# Designing a minibinder against a Neiella lipoprotein

The target is an ABC-type transport auxiliary lipoprotein component domain-containing protein from Neiella.

Target sequence: MNALKIYAAMLAATLVIGCASPPQQPNQYSLIASPVELNGVTNSSLSGLLEVRRVLVADYLNDPRIMAQVGDNQLISLPRQRWASPLAGELSALTVETFARALPDVKVLAGSSPEQETMVLEIEVNRFHLISDSQLRVAGRYQLKQPDGNYITGQFQREASFVANNYDDAVDQMRTIWIDEMTRIAGDLK

Starting binder: SEEDVRRTLAEADRAYLAARAKTDSPSKKWKIELAAAQAVKNVEQGKDLDETMRNLYRDLDATLAS

Predicted complex (target, then binder):
């Protein structure tokens, strides 16, 4: 008699504990969900082959979450704001598409090209994060290896505003910065 | 345990959403975002789960009261 009541009470308690709600899905953002649309006409007469190597990102950018800077030296990840796929891959695909649109007579290759006449672009991203509720930072450097073994190098450092606490706008601004910088690099190729 | 970790993260997420819904202030929303981010970081670093949640609720309450 008492044992049956104890089992029923224990079973009821177990069912209540097992009904905990799962967390809601985080927001996911992509730099490549929309096609690249360039403002204006490319003025490069360049033709040939361009290999775009996979974009290298600083180690903290391997976290799948959007990163925010706190003070001068802290970085923290935003738990509900995530990249839809690894940032290095997102930036690599965006770069290939941007160069293909900016240089219509150049065959742009994602990765491996054994040909001697191929230009090779390498990009390293050192900063790609929020610095406040309305400000963000993008910084990197690039090297272009020409077929003759000579190098063209440069760097970019940008801060931009976005609508406060609007992470879709933050991603749009970071995407715009990246397209603008890749287009500028495309214009400098010879 | 993994079960306790998952439950704590779900509770932190609910606390975050509830607190964020109580204000239209961009600066308070940002503080709420950072408080939730710190709680998740603490859980991932293996810190005490109950203390993590007490600290989160304290930070959220202080932000909303300011």
């Amino acid at each position: 008699m008492n044992a049956l009541k104890i089992y029923a009470a224990m079973l009821a308690a177990t069912l209540v504990i097992g009904c905990a709600s799962p967390p809601q899905q985080p927001n996911q953002y992509s730099l490549i969900a929309s096609p690249v649309e360039l403002n204006g006409v490319t003025n490069s007469s360049l033709s040939g082959l361009l290999e775009v190597r996979r974009v290298l990102v600083a180690d903290y950018l391997n976290d799948p979450r959007i990163m925010a800077q706190v003070g001068d030296n802290q970085l923290i990840s935003l738990p509900r704001q995530r990249w839809a796929s690894p940032l290095a891959g997102e930036l690599s695909a965006l770069t290939v598409e941007t160069f293909a649109r900016a240089l219509p007579d150049v065959k742009v290759l994602a990765g491996s090209s054994p040909e001697q006449e191929t230009m090779v672009l390498e990009i390293e991203v050192n900063r790609f994060h929020l610095i406040s509720d309305s400000q963000l930072r993008v910084a990197g450097r690039y090297q272009l290896k020409q077929p003759d073994g000579n190098y063209i190098t440069g760097q970019f450092q940008r801060e931009a505003s976005f609508v406060a606490n609007n992470y879709d706008d933050a991603v749009d601004q970071m995407r715009t910065i990246w397209i603008d910088e890749m287009t500028r690099i495309a214009g400098d190729l010879k | 345990s993994e079960e306790d970790v998952r439950r704590t993260l779900a509770e932190a997420d609910r606390a975050y959403l509830a607190a964020r819904a109580k204000t239209d202030s961009p600066s308070k929303k940002w503080k709420i975002e950072l408080a939730a981010a710190q709680a998740v970081k603490n859980v991932e670093q293996g810190k005490d789960l109950d203390e993590t949640m007490r600290n989160l609720y304290r930070d959220l309450d202080a932000t909303l009261a300011s």

All structures and binding changes here are computed predictions, not experimental observations.

## R14Q and A36Y

Q: If the starting binder carried R14Q and A36Y, would its predicted binding get stronger?

A: Yes, and this becomes the working design. In binder helix 2, A36 only grazes target P79, whereas Y36 lies against P79 and R80, plausibly covering more surface. Q14, in helix 1, newly brushes target S21 and P23. Binder L17 loses target R80, and binder E33 its hydrogen bond to target Y167. Neither swap is tested alone.

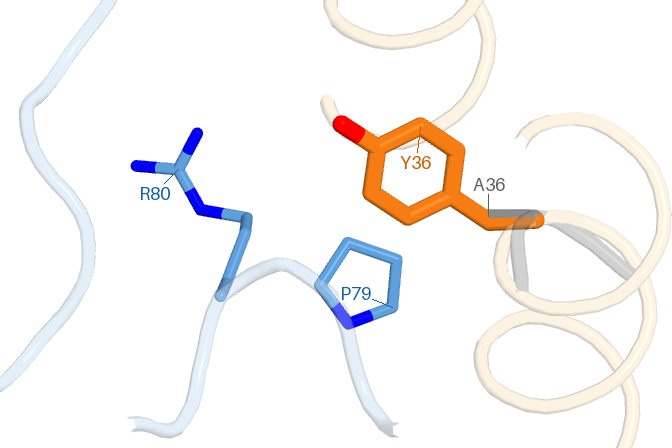
A36Y beside target P79 and R80, with the old binder overlaid on the new pose, the old side chain gray, the new orange and target residues blue. Throughout, dashed lines are the polar contacts of just the one model drawn; some don't hold up in repeat predictions, and the text doesn't count them.

## Y36L and T63I

Q: Are Y36L and T63I likely to strengthen binding?

A: No, they are predicted to be neutral. Leucine keeps tyrosine's contacts with target P79 and R80, suggesting that an aromatic ring is optional. Position 63, in binder helix 3, makes no lasting contact either way.

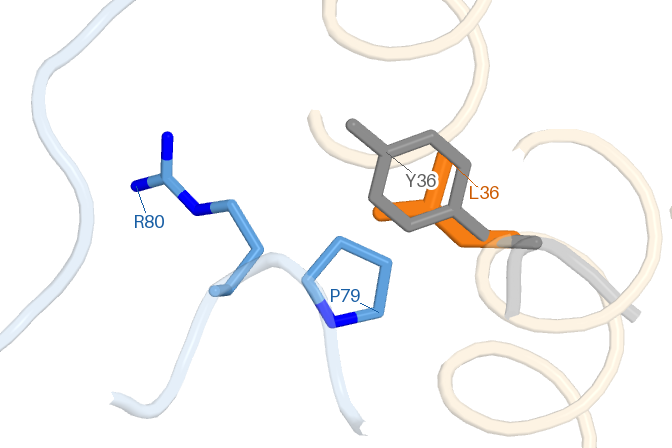
Y36L beside target P79 and R80.

## E11D and R54I

Q: Should E11D with R54I be considered a gain-of-binding variant?

A: No, modelled binding is unchanged. Neither binder position engages the target steadily, before or after.

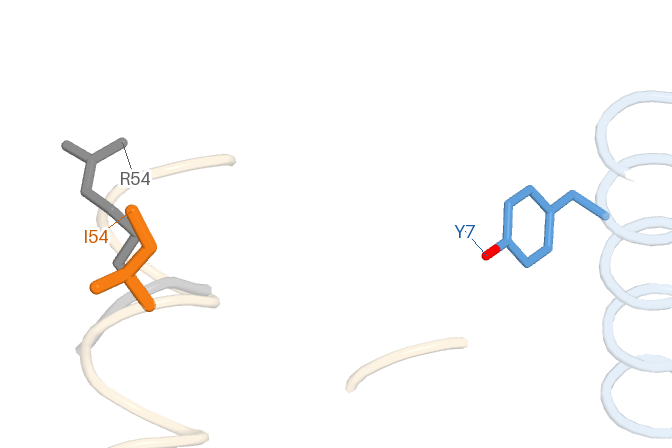
R54I with target Y7.

## A37L and Y57F

Q: If A37L and Y57F were adopted, would they be worth keeping?

A: No, predicted binding declines sharply. Binder A37 sits against target I76 and P79, where leucine may not fit, while Y57 has no steady contact. This design cannot be placed reliably on the target, so crowding is only a guess.

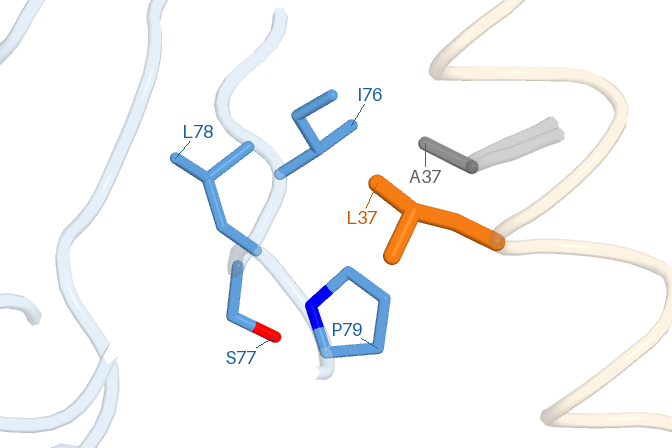
A37L among target I76, S77, L78 and P79.

## D13M and E44R

Q: Is D13M with E44R a gain or a loss for binding?

A: Seemingly a loss, as modelled. Binder D13 and E44 form salt bridges with target R80 and R65, respectively. Uncharged M13 merely skims target P23, Q24 and R80, while R44 puts a positive charge near R65. Either disruption could be responsible.

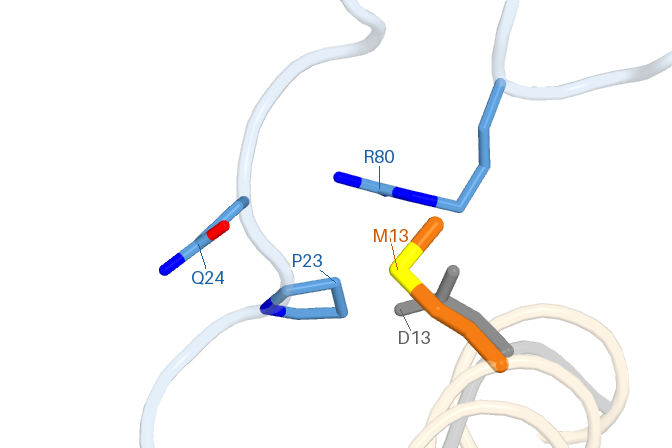
D13M near target P23, Q24 and R80.

## Q14R and Y57R

Q: Do Q14R and Y57R favour binding or disfavour it?

A: Neither, the prediction says. Restoring binder R14 removes the faint contacts with target S21 and P23, and position 57 stays unengaged. This hints that A36Y supplied the earlier gain.

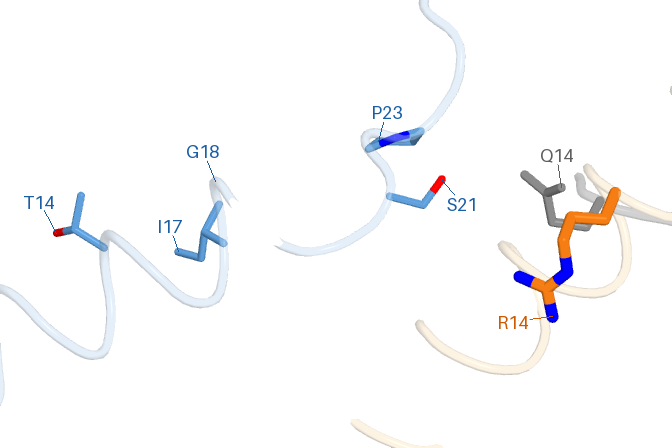
Q14R with target T14, I17, G18, S21 and P23.

## R54E and Y57R

Q: If the binder carried R54E and Y57R, would binding get stronger?

A: No, it is expected to stay about the same. Both swaps alter charge on binder helix 3, but neither position has a steady target partner.

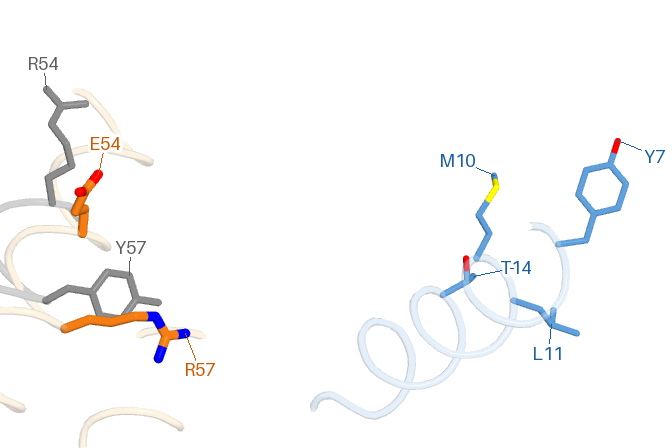
R54E and Y57R with target Y7, M10, L11 and T14.

## R20S and K41W

Q: Are R20S and K41W likely to strengthen binding?

A: No, the computed effect is neutral. The binder gives up R20's light touch on target N165 and K41's contact with target I76. Its E33 gains hydrogen bonds to target Q81 and Y167, which may compensate.

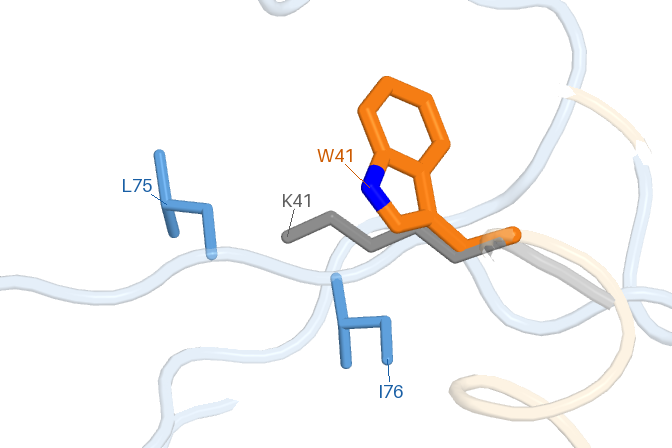
K41W near target L75 and I76.

## Q14V and V40M

Q: Should Q14V with V40M be considered a gain-of-binding variant?

A: No, it loses predicted binding. Binder V14 drops the faint contacts of Q14, as arginine did harmlessly. Binder V40 rests on target P79, and the longer methionine also reaches target R65. It might disturb the neighbouring salt bridge, but the contacts do not establish a cause.

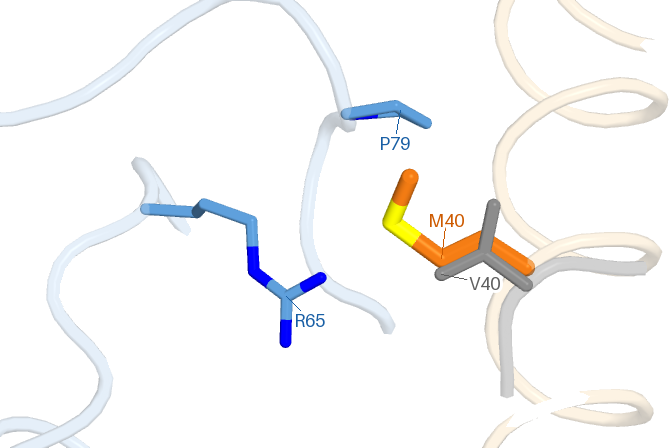
V40M beside target R65 and P79.

## Q14E and A37F

Q: If Q14E and A37F were adopted, would they be worth keeping?

A: No, modelled binding falls steeply. Binder E14 makes no steady contact. F37 adds target S77 to alanine's partners, I76 and P79, but binder Q38 loses I76. Both designs that enlarge position 37 fare badly, suggesting that bulk there pries the helix away.

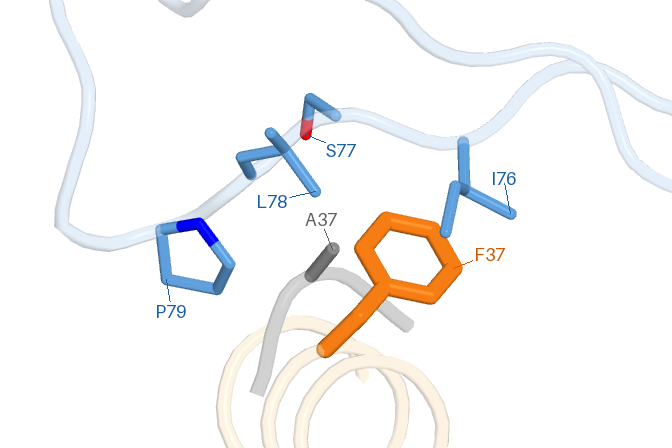
A37F among target I76, S77, L78 and P79.

## Q14R and D61E

Q: Is Q14R with D61E a gain or a loss for binding?

A: Seemingly a wash in the prediction. Binder position 14 again sheds its slight contacts without apparent cost, and position 61 has no steady partner with either acid.

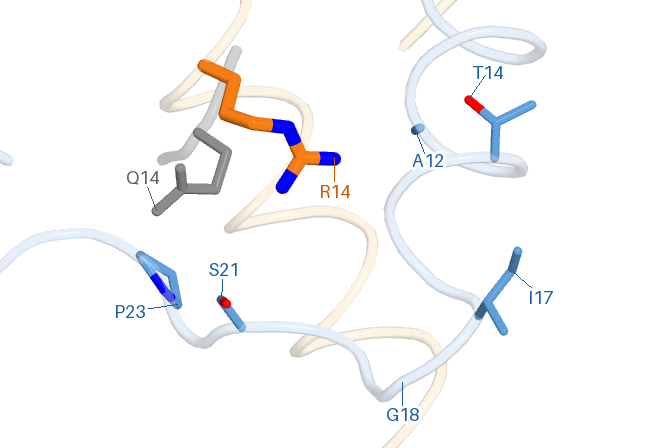
Q14R with target A12, T14, I17, G18, S21 and P23.

## P26T and L34E

Q: Do P26T and L34E favour binding or disfavour it?

A: They disfavour predicted binding. Binder T26 keeps the backbone hydrogen bond to target N165 and touches A164. L34E trades leucine's nonpolar contact with target V70 for a charged side chain against V70 and I76, probably a poor match. Binder W30 and Q38 also lose target L78 and I76, respectively.

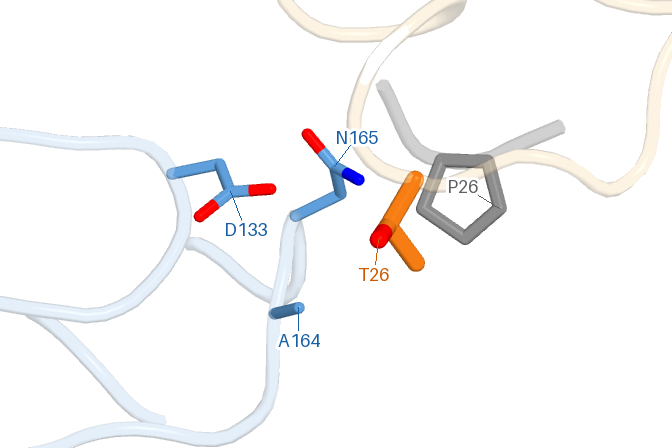
P26T near target D133, A164 and N165.

## Q38F and K41R

Q: If the binder carried Q38F and K41R, would binding get stronger?

A: Yes, it is predicted to, and this becomes the working design. Binder Q38 touches only target I76, whereas F38 spreads across V70, Q74 and I76, a largely nonpolar strand surface suited to a ring. Binder R41 keeps lysine's contact with I76 and adds a hydrogen bond to Q74. Either swap or both may help.

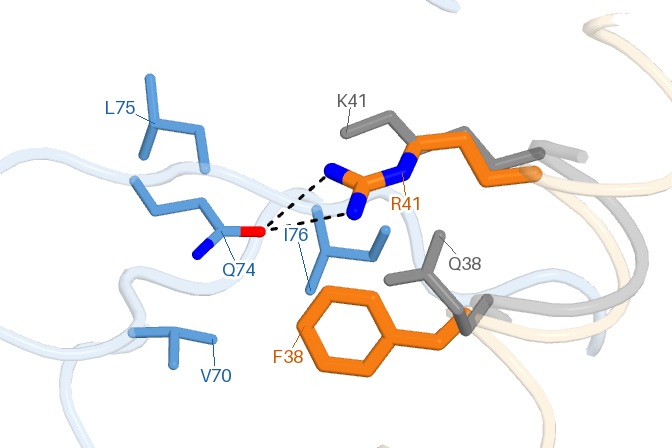
Q38F and K41R against target V70, Q74, L75 and I76.

## D4E and K47G

Q: Are D4E and K47G likely to strengthen binding?

A: No, they are probably neutral, as modelled. Binder positions 4, in helix 1, and 47, in a loop, lack steady target contacts before and after.

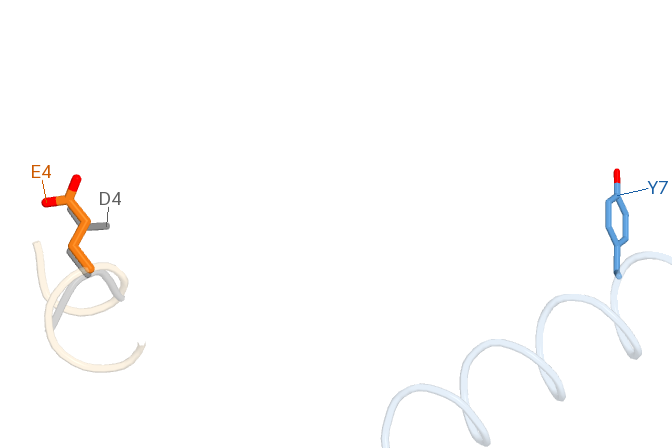
D4E with target Y7.

## P26F and F38I

Q: Should P26F with F38I be considered a gain-of-binding variant?

A: No, computed binding weakens. Binder F26 retains proline's contacts with target A164 and N165. I38, however, reaches only target I76, giving up V70 and Q74, and binder R41 loses Q74 and I76. Removing the ring is a plausible cause, though losing proline at the start of helix 2 may also matter.

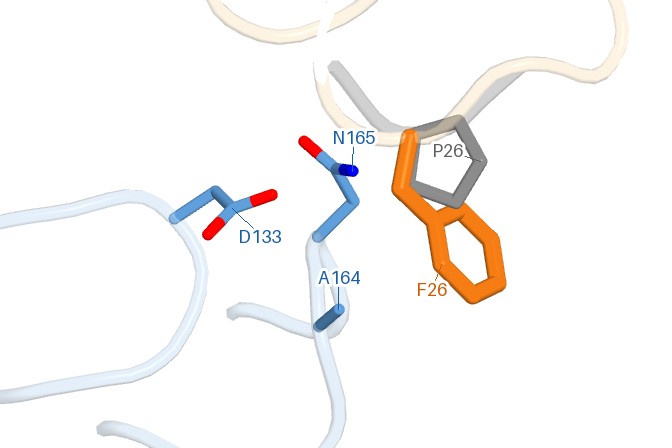
P26F near target D133, A164 and N165.

## T52V and D61E

Q: If T52V and D61E were adopted, would they be worth keeping?

A: Not especially; predicted binding barely changes. Both lie in binder helix 3, and neither old nor new side chains engage the target steadily.

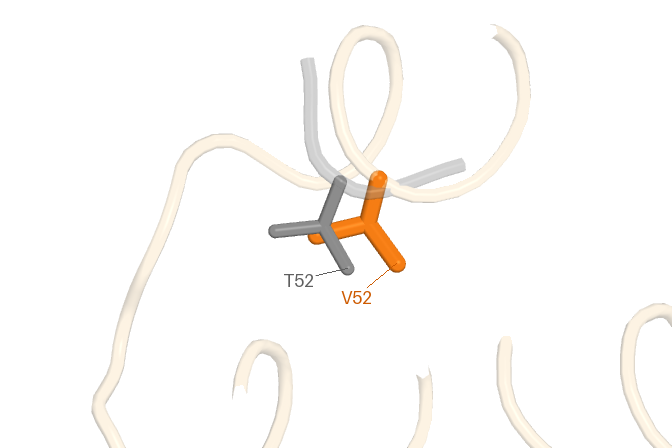
T52V, with no target residue close enough to draw.

## I32L and T52V

Q: Is I32L with T52V a gain or a loss for binding?

A: Seemingly a gain in predicted binding, making this the working design. Neither position contacts the target steadily. Binder L17 regains target R80, while binder P26 loses its hydrogen bond to N165 and W30 its contact with L78. These shifts do not explain the gain. T52V was neutral alongside D61E, so I32L may help indirectly, perhaps because leucine suits a helix better.

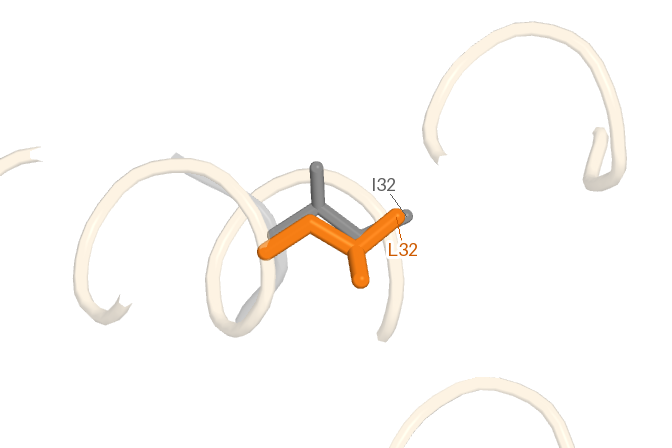
I32L, with no target residue close enough to draw.

## L17Y and E44D

Q: Do L17Y and E44D favour binding or disfavour it?

A: They disfavour it in the prediction. Binder Y17 keeps leucine's partners, target Q24 and R80, but neighbouring Y16 loses R80. The shorter D44 no longer forms a salt bridge with target R65. These losses seem to outweigh a new hydrogen bond from binder R41 to the backbone of target L75.

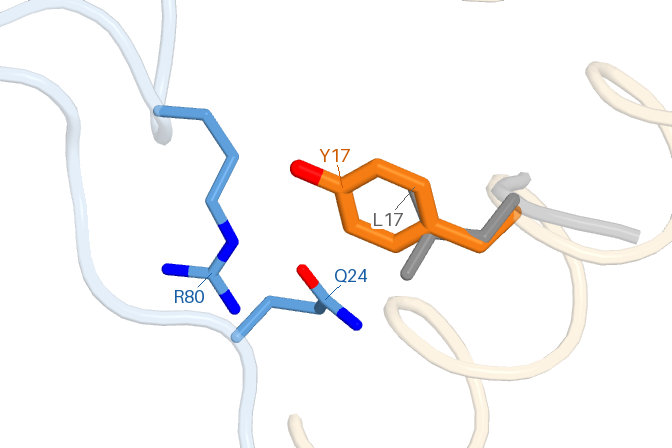
L17Y beside target Q24 and R80.

## The best design

The best design carries R14Q, I32L, A36Y, Q38F, K41R and T52V. Its predicted binding is far better than the starting binder's, and its interface is modelled with confidence.

Final binder: SEEDVRRTLAEADQAYLAARAKTDSPSKKWKLELAYAFAVRNVEQGKDLDEVMRNLYRDLDATLAS

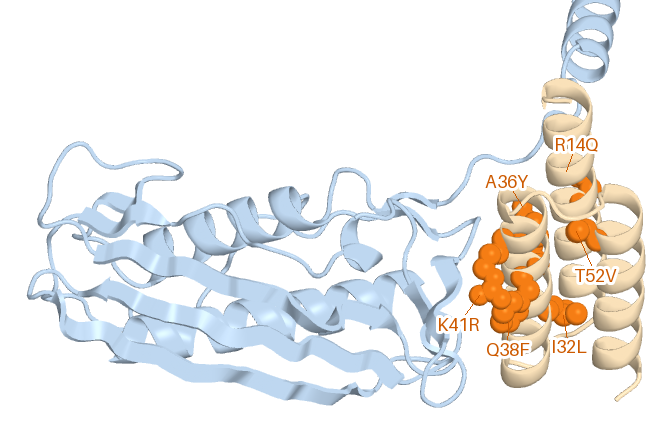
The final complex, with the target pale blue, the binder pale orange and changed side chains as orange spheres.

## What this target wants

The predictions favour an interface carried by binder helix 2. They favour a large side chain at 36, tyrosine or leucine, over target P79 and R80, a small alanine at 37, and a compact valine at 40. Against target V70 and I76, they favour leucine at 34 and phenylalanine at 38, with arginine beside them at 41. Binder D13 and E44 supply acids for target R80 and R65, with Y16 and L17 also flanking R80.

Binder W30 lies against target A68, L130, S132, D133 and Y167, and binder E33 hydrogen-bonds to Q81 and Y167, but neither is ever swapped, so their importance is inferred. Binder P26, against target A164, seems worth retaining. Most swaps away from the interface change little, I32L with T52V being the exception.

Because swaps come in pairs, the warnings are inferences too. The predictions argue most strongly against bulk at 37, and also against charge at 34, losing the ring at 38, lengthening 40, removing the acid at 13, and shortening or reversing the charge of the one at 44.